# Fitting a nanobody to the strands of a sulfate transporter

This site on a sulfate transporter mixes charged and hydrophobic side chains along β-strands. A binder must cover the oily parts while finding partners for the polar groups it takes away from water.

Target sequence, possibly a single domain: MAHYTFDIIKYTLITEEGETYKDFIEMMPSLTVQATNYIAATLKAEKAYPSDKYVHQFIDTDAEKWPANTTIF

Starting nanobody: QVQLVESGGGVVQPGRSLRLSCAASGFTFSSYGMGWYRQAPGKQRELVASISRNAGHKNYADSVKGRFTISRDNSKNTMYLQMNSLKPEDTAVYYCATWSQRVDDNTFYWGQGTQVTVSS

Backbone model:
């Protein structure tokens, strides 16, 4: 078991000039969950903060090996 | 690669002004929303101000309304925060952030932060 920490950012959808888009307004307290792996941790984060209102951004884990940010540039 | 680089932080006396800049690269700046967040020691990071991709929609934290102004210049790939009438409670590390405005895209990036200290 390891701890996985996420930033949680609340957003709403707004419509402006015929365009609907995300508007990020509030940072929630960081979420730390205990899980057997990263995927299990993300499911707990989704249950606590559903992605229809929140973005979860992985920050940190105390596991031996931690997953890199999945954004590839 | 996405990069956000904050500048303009420093130490100032109460009542003075600072202007923060966030220089962006590695993405289509004019397609992304942007914002300033801040984190004081021992506290959660909080939204200070946000601005939509075309500057048509802005948000401000209640604690900064009337004192801070967010803006962006899409031709220079830069977002700004004009901070007037600074108070000691504005002391924090200020972070630039950017995000996709697309409903189905949860992309969100942070800058490295710049320190703002308001002390007499």
């Amino acid at each position: 078991m390891a701890h996985y920490t996420f930033d949680i950012i609340k957003y709403t959808l707004i419509t402006e000039e015929g365009e609907t888009y995300k508007d990020f307004i509030e940072m929630m307290p960081s979420l730390t969950v205990q899980a057997t792996n990263y995927i299990a941790a993300t499911l707990k984060a989704e249950k606590a903060y559903p992605s229809d209102k929140y973005v979860h951004q992985f920050i940190d884990t105390d596991a031996e090996k931690w997953p890199a940010n999945t954004t590839i540039f | 690669q996405v990069q956000l680089v904050e500048s303009g932080g420093g130490v100032v006396q109460p009542g003075r002004s600072l202007r923060l800049s966030c220089a962006a690269s590695g993405f289509t700046f004019s397609s992304y929303g942007m914002g300033w967040y801040r984190q004081a020691p021992g506290k959660q990071r909080e939204l200070v101000a946000s601005i939509s991709r075309n500057a048509g929609h802005k948000n401000y934290a209640d604690s900064v309304k009337g004192r801070f102004t967010i803006s962006r210049d899409n031709s220079k790939n830069t977002m700004y925060l004009q901070m007037n009438s600074l108070k000691p409670e504005d002391t924090a590390v200020y972070y630039c952030a950017t995000w996709s405005q697309r409903v189905d895209d949860n992309t969100f990036y942070w800058g490295q932060g710049t320190q703002v200290t308001v002390s007499s």

All structures and binding outcomes here come from computational prediction, not laboratory measurement. Residues are numbered sequentially along each chain, without an antibody numbering scheme.

In the starting model, the binder's CDR3 loop pairs backbones with target K22 through Q101, while W99 and F108 lie against target F24. In CDR2, R53 forms a salt bridge with target E19, and H57 and N59 hydrogen-bond to target D23. The framework covers target I25, M27 and P29. Each step edits the baseline, the best binder design so far.

## Step 1

Does V103->S/N106->D/F108->T undermine what the baseline does well?

Prediction: Yes, it undermines it, and the baseline stays. The variant cannot be placed reliably, so its contacts are unknown. Threonine may be too small to replace binder F108 against target I9 and F24, but the three edits cannot be separated.

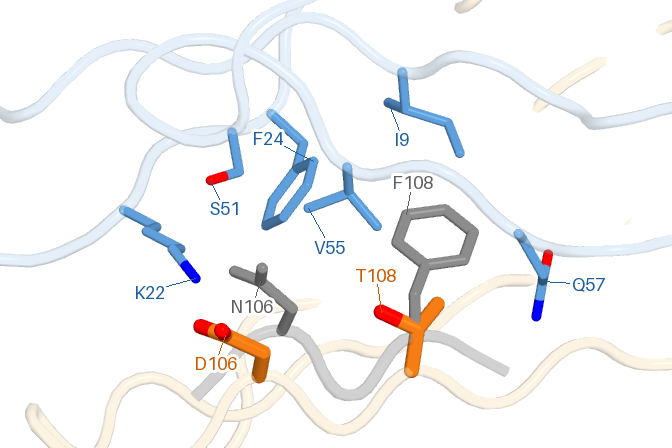
F108->T and N106->D laid onto the baseline pose near target I9, K22 and F24, with old side chains gray, new ones orange and target residues blue. Dashes in these pictures mark polar contacts in a single prediction; some don't hold up in repeat predictions, and the text doesn't count them.

## Step 2

Does N54->H/Q101->E/F108->L favor or disfavor binding?

Prediction: It disfavors binding, and no dependable complex emerges. In the baseline, binder Q101 rests on target Y21, and binder F108 on target I9 and F24. Adding charge at the first contact or removing the ring at the second could be costly.

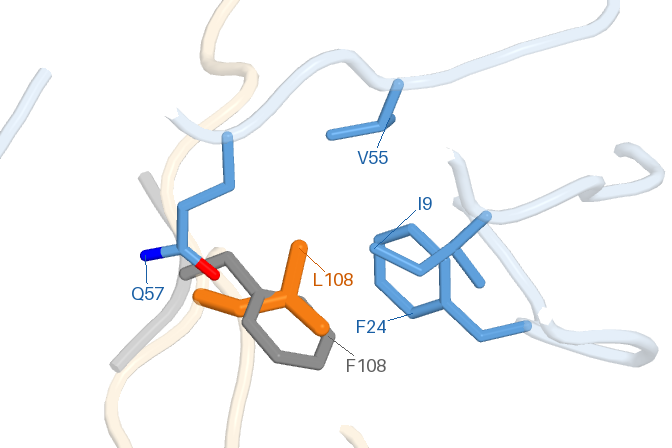
F108->L beside target I9, F24, V55 and Q57.

## Step 3

Tighter or looser binding after R53->L/N106->Q/Y109->G?

Prediction: Looser, with the binding position uncertain. Leucine cannot keep binder R53's salt bridge to target E19. Binder Y109 has no consistent target contact, though glycine there might make the loop too flexible.

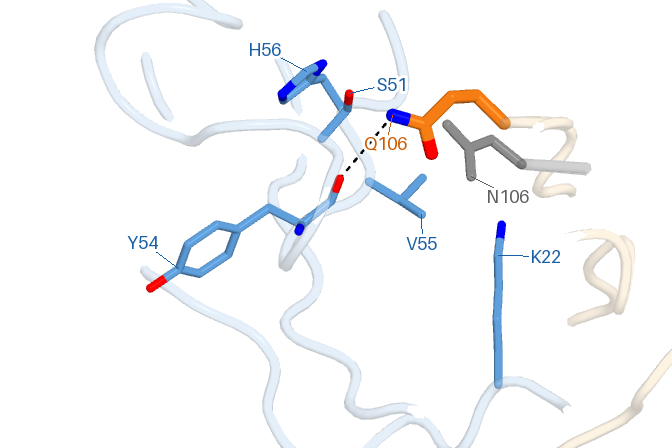
N106->Q near target K22 and V55.

## Step 4

Does W99->R/N106->S/Y109->G weaken the baseline's hold?

Prediction: Yes, it weakens it. There is no trustworthy pose to inspect, but exchanging binder W99 for arginine would bring a charge toward hydrophobic target F24, a plausible contributor.

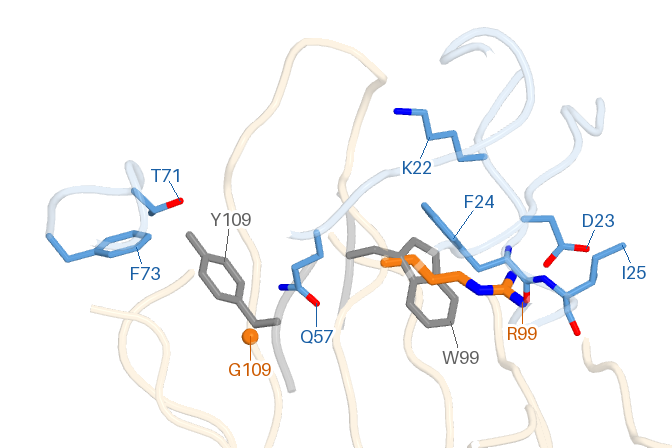
W99->R and Y109->G laid onto the baseline pose, with target K22, F24 and Q57.

## Step 5

Is binding favored or disfavored by N54->Y?

Prediction: Neither, so the edit is not kept. Binder N54 only grazes target E16, and tyrosine finds no lasting partner. The position seems too peripheral for a ring to help.

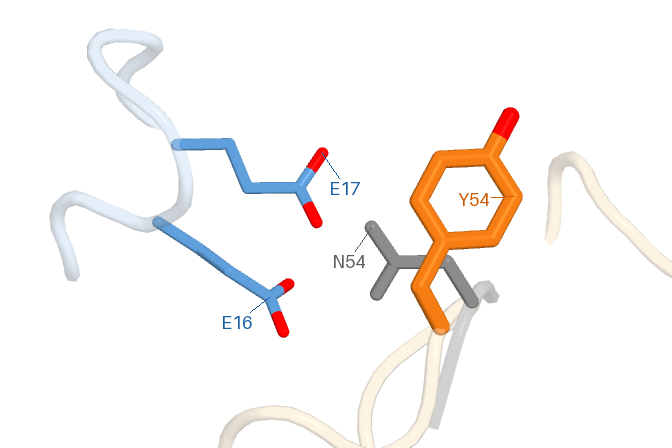
N54->Y near target E16 and E17.

## Step 6

Is binding tighter or looser with R102->S/D105->L/Y109->N?

Prediction: Looser, and the new contacts are unresolved. In the baseline, binder R102 brushes target K22, and binder D105 bonds to it through its backbone. These contacts do little to explain the result; a change in loop shape is possible.

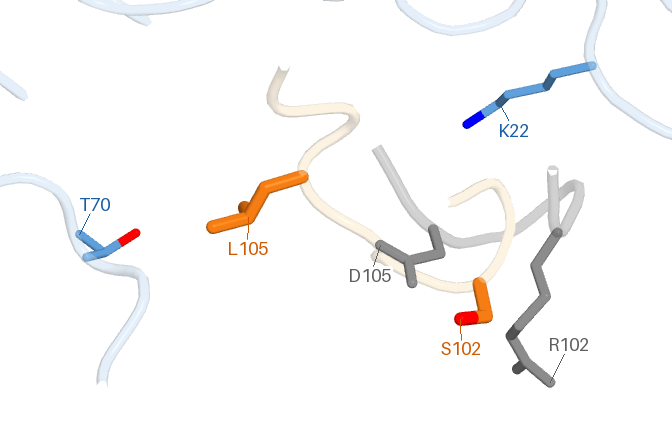
D105->L and R102->S laid onto the baseline pose near target K22 and T70.

## Step 7

Does R53->H/W99->Y/F108->V undercut the existing interface?

Prediction: Yes, it undercuts it, leaving no credible pose. Histidine is unlikely to preserve the salt bridge to target E19, and both binder side chains on target F24 shrink. Any of these changes could contribute.

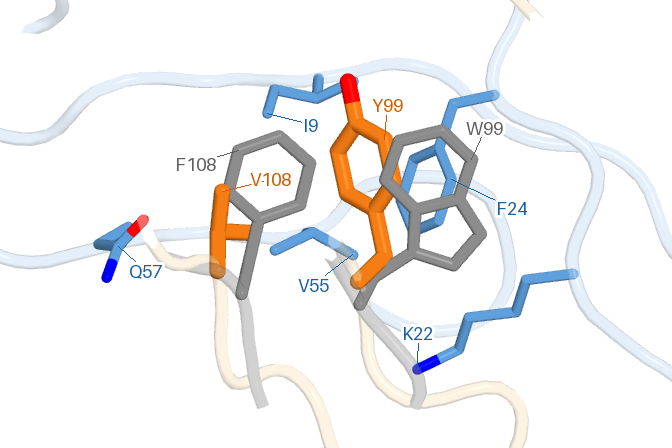
F108->V and W99->Y around target I9, K22 and F24.

## Step 8

Does N106->D help or hinder binding?

Prediction: It does neither, and asparagine stays. A hydrogen bond to target K22 becomes a salt bridge, while contact with target V55 persists. The cost of pulling water off aspartate may cancel the added attraction.

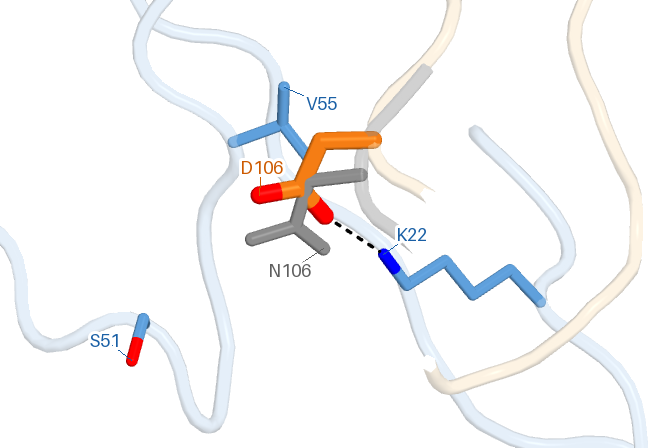
N106->D beside target K22, S51 and V55.

## Step 9

Tighter or looser binding after G56->R?

Prediction: Tighter, and this becomes the baseline. Glycine scarcely reaches target E16, whereas the long, positive arginine forms a salt bridge with E17 in a target loop. That gain appears to outweigh a lost hydrogen bond from the backbone of binder V103 to target K22.

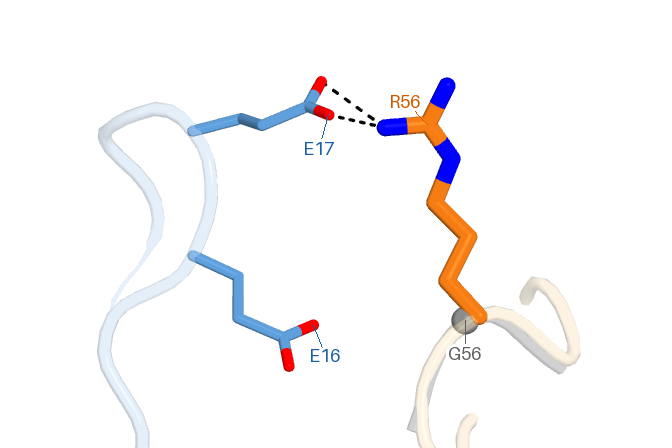
G56->R near target E16 and E17.

## Step 10

Does F108->L alone undermine the new baseline?

Prediction: Yes, it does, so phenylalanine stays. Its ring touches target I9, F24 and Q57. The variant has no reliable placement, but with these neighbors the smaller leucine may leave the patch underfilled.

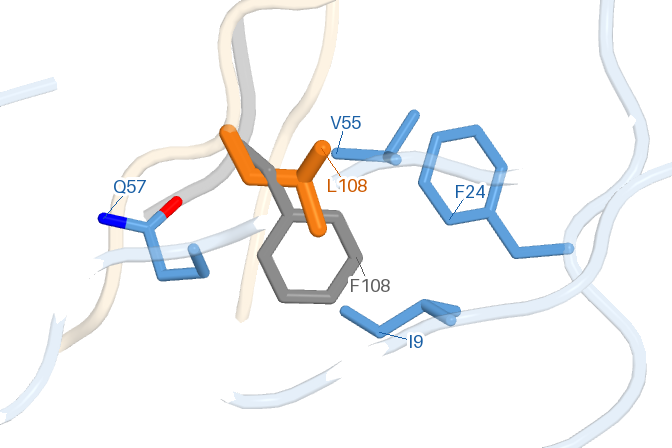
F108->L among target I9, F24, V55 and Q57.

## Step 11

Does S50->T/S52->R/Y109->F favor or disfavor binding?

Prediction: It disfavors binding, and the complex is uncertain. Binder S52 sits against target Y21, where arginine might be too bulky. Binder S50 and Y109 make only glancing contacts, though their edits may also matter.

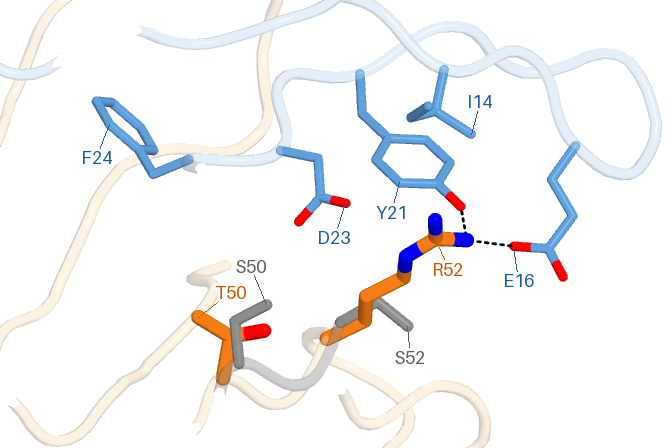
S52->R and S50->T near target Y21, D23 and F24.

## Step 12

Does H57->S/W99->F/F108->N tighten or loosen binding?

Prediction: It loosens it greatly, with no convincing pose. Serine probably cannot reproduce binder H57's hydrogen bonds to target E16 and D23, and polar asparagine seems a poor match for target I9 and F24.

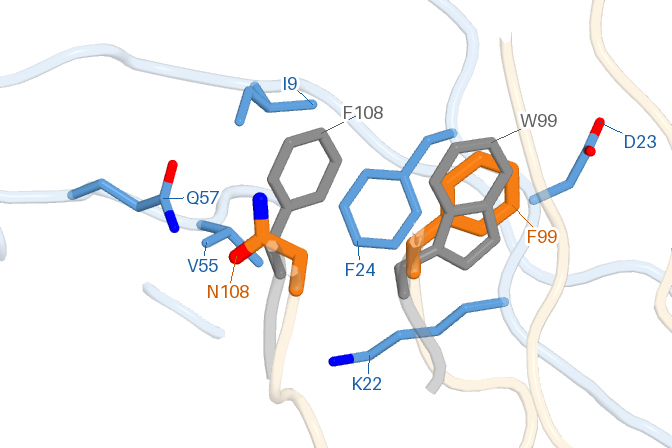
F108->N and W99->F laid onto the baseline pose near target I9, F24 and Q57.

## Step 13

Does S52->V/W99->Y/F108->L undermine what the baseline does well?

Prediction: No, it builds on it by a large margin and becomes the baseline. Binder position 52 shifts its contact from target Y21 to D23. Binder Y99 still lies against target F24, adding a hydrogen bond to that residue's backbone and contact with target K22. Binder L108 keeps target I9 and Q57 but gives up F24.

The framework gains contacts with target I9, E26 and S30, while hydrogen bonds from binder Q44, H57 and N106 to target M27, D23 and K22, respectively, disappear. Since F108->L loses alone and W99->Y belongs to the losing set in step 7, the benefit probably depends on the combination.

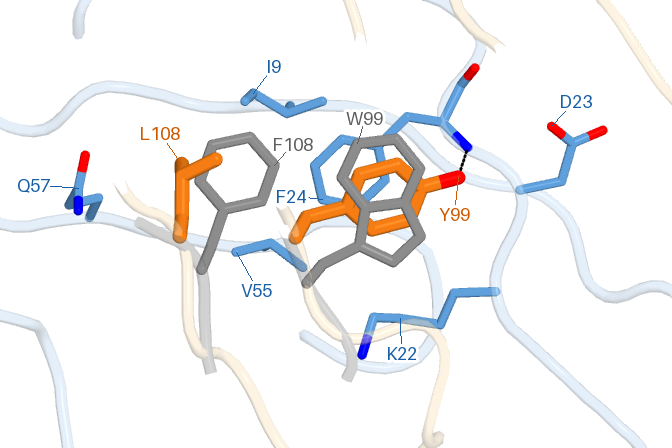
F108->L and W99->Y with target I9, K22, F24 and Q57.

## Step 14

Is binding favored or disfavored by R53->H?

Prediction: Disfavored, so arginine stays. Histidine still rests on target Y21, but its hydrogen bond goes to target E19 instead of Y21. Binder Y99 switches its bond from the backbone of target F24 to that of K22, and binder L108 loses target I9. The cost may therefore arise away from the edit.

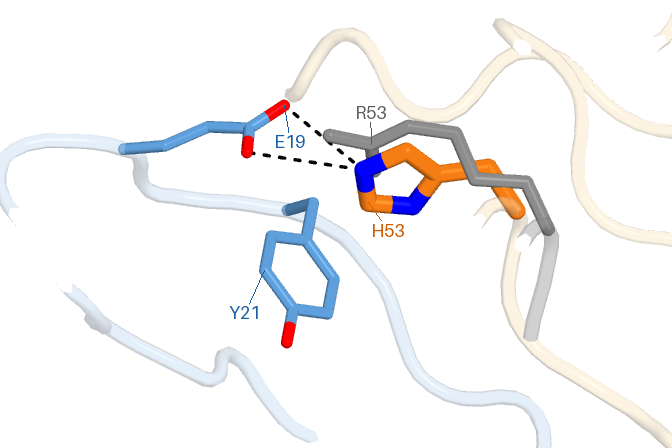
R53->H beside target E19 and Y21.

## Step 15

Tighter or looser binding after Q101->E/R102->W/N106->E?

Prediction: Far looser, and the variant cannot be positioned with confidence. Binder Q101 and R102 hold target K22 through their backbones. Adding acids near a lysine looks attractive, but these charges and the bulky tryptophan may disturb that pairing.

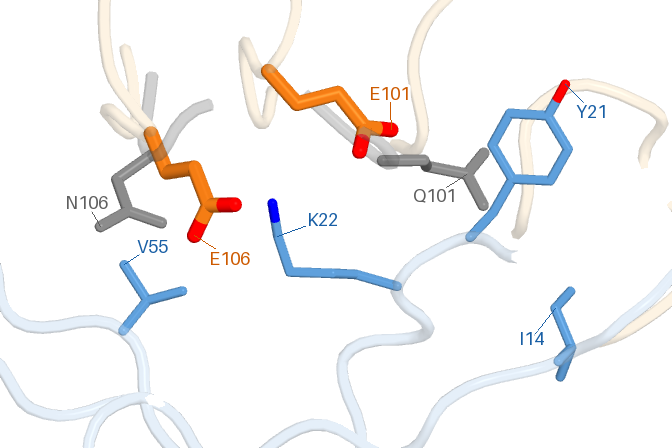
Q101->E and N106->E laid onto the baseline pose near target Y21, K22 and V55.

## Step 16

Does R56->G erode the baseline's hold?

Prediction: Yes, it erodes it, and arginine is retained. The salt bridge to target E17 vanishes, and glycine offers no stable contact in return. This reversal supports the reading of step 9.

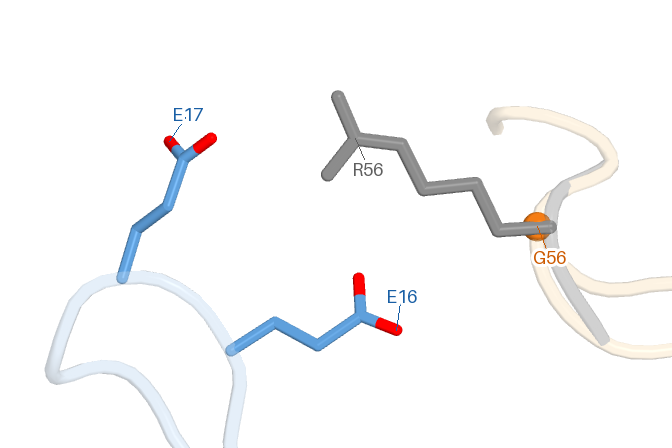
R56->G near target E16 and E17.

## Step 17

Does H57->K/N59->Y/N106->F help or hinder binding?

Prediction: It hinders binding severely, leaving the new contacts unknown. In the baseline, binder H57 touches target I14 and bonds to E16, while binder N59 bonds to target D23 and the F24 backbone. Longer or bulkier side chains may not fit this network.

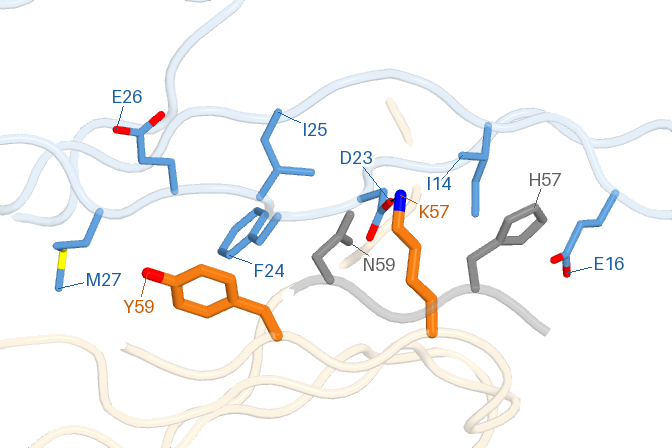
H57->K and N59->Y among target I14, E16, D23, F24 and I25.

## Step 18

Tighter or looser binding when N106->D is made on this baseline?

Prediction: Neither, really, so the baseline stands. Both side chains lie against target V55, and this time no salt bridge to target K22 forms. Binder R53 loses its packing against target Y21 without evident cost.

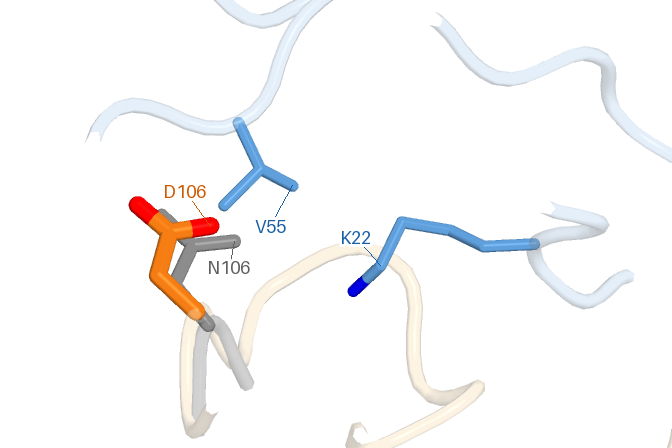
N106->D near target K22 and V55.

## The resulting design

The best design carries S52->V/G56->R/W99->Y/F108->L, from steps 9 and 13. It is predicted to bind far better than the start, with moderate confidence in the modelled interface.

Final sequence: QVQLVESGGGVVQPGRSLRLSCAASGFTFSSYGMGWYRQAPGKQRELVASIVRNARHKNYADSVKGRFTISRDNSKNTMYLQMNSLKPEDTAVYYCATYSQRVDDNTLYWGQGTQVTVSS

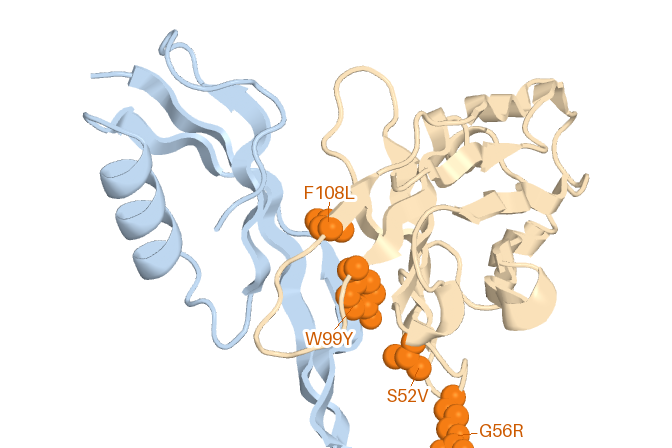
The final complex, with the target pale blue, the binder pale orange and side chains that differ from the start as orange spheres.

## What this target wants

The predictions favor a CDR3 that pairs its backbone with target K22 around binder Q101 and covers target I9 and F24 with hydrophobic side chains. Binder Y99 and L108 do this best in combination with V52; alongside W99 and S52, phenylalanine is preferred at 108. Binder framework residues Y37, R45, L47 and W110 cover the target's I25 to M27 stretch, though no edit tests them.

In CDR2, the predictions favor arginine at 56 to reach target E17, and arginine over histidine at 53. Binder H57 and N59 appear worth keeping for their hydrogen bonds, although they are only edited in groups.

Tyrosine at binder 54 and aspartate at 106 bring no predicted gain. The grouped edits suggest avoiding small polar residues at binder 108, charges at 99 or 101, and very bulky side chains at 52 or 59.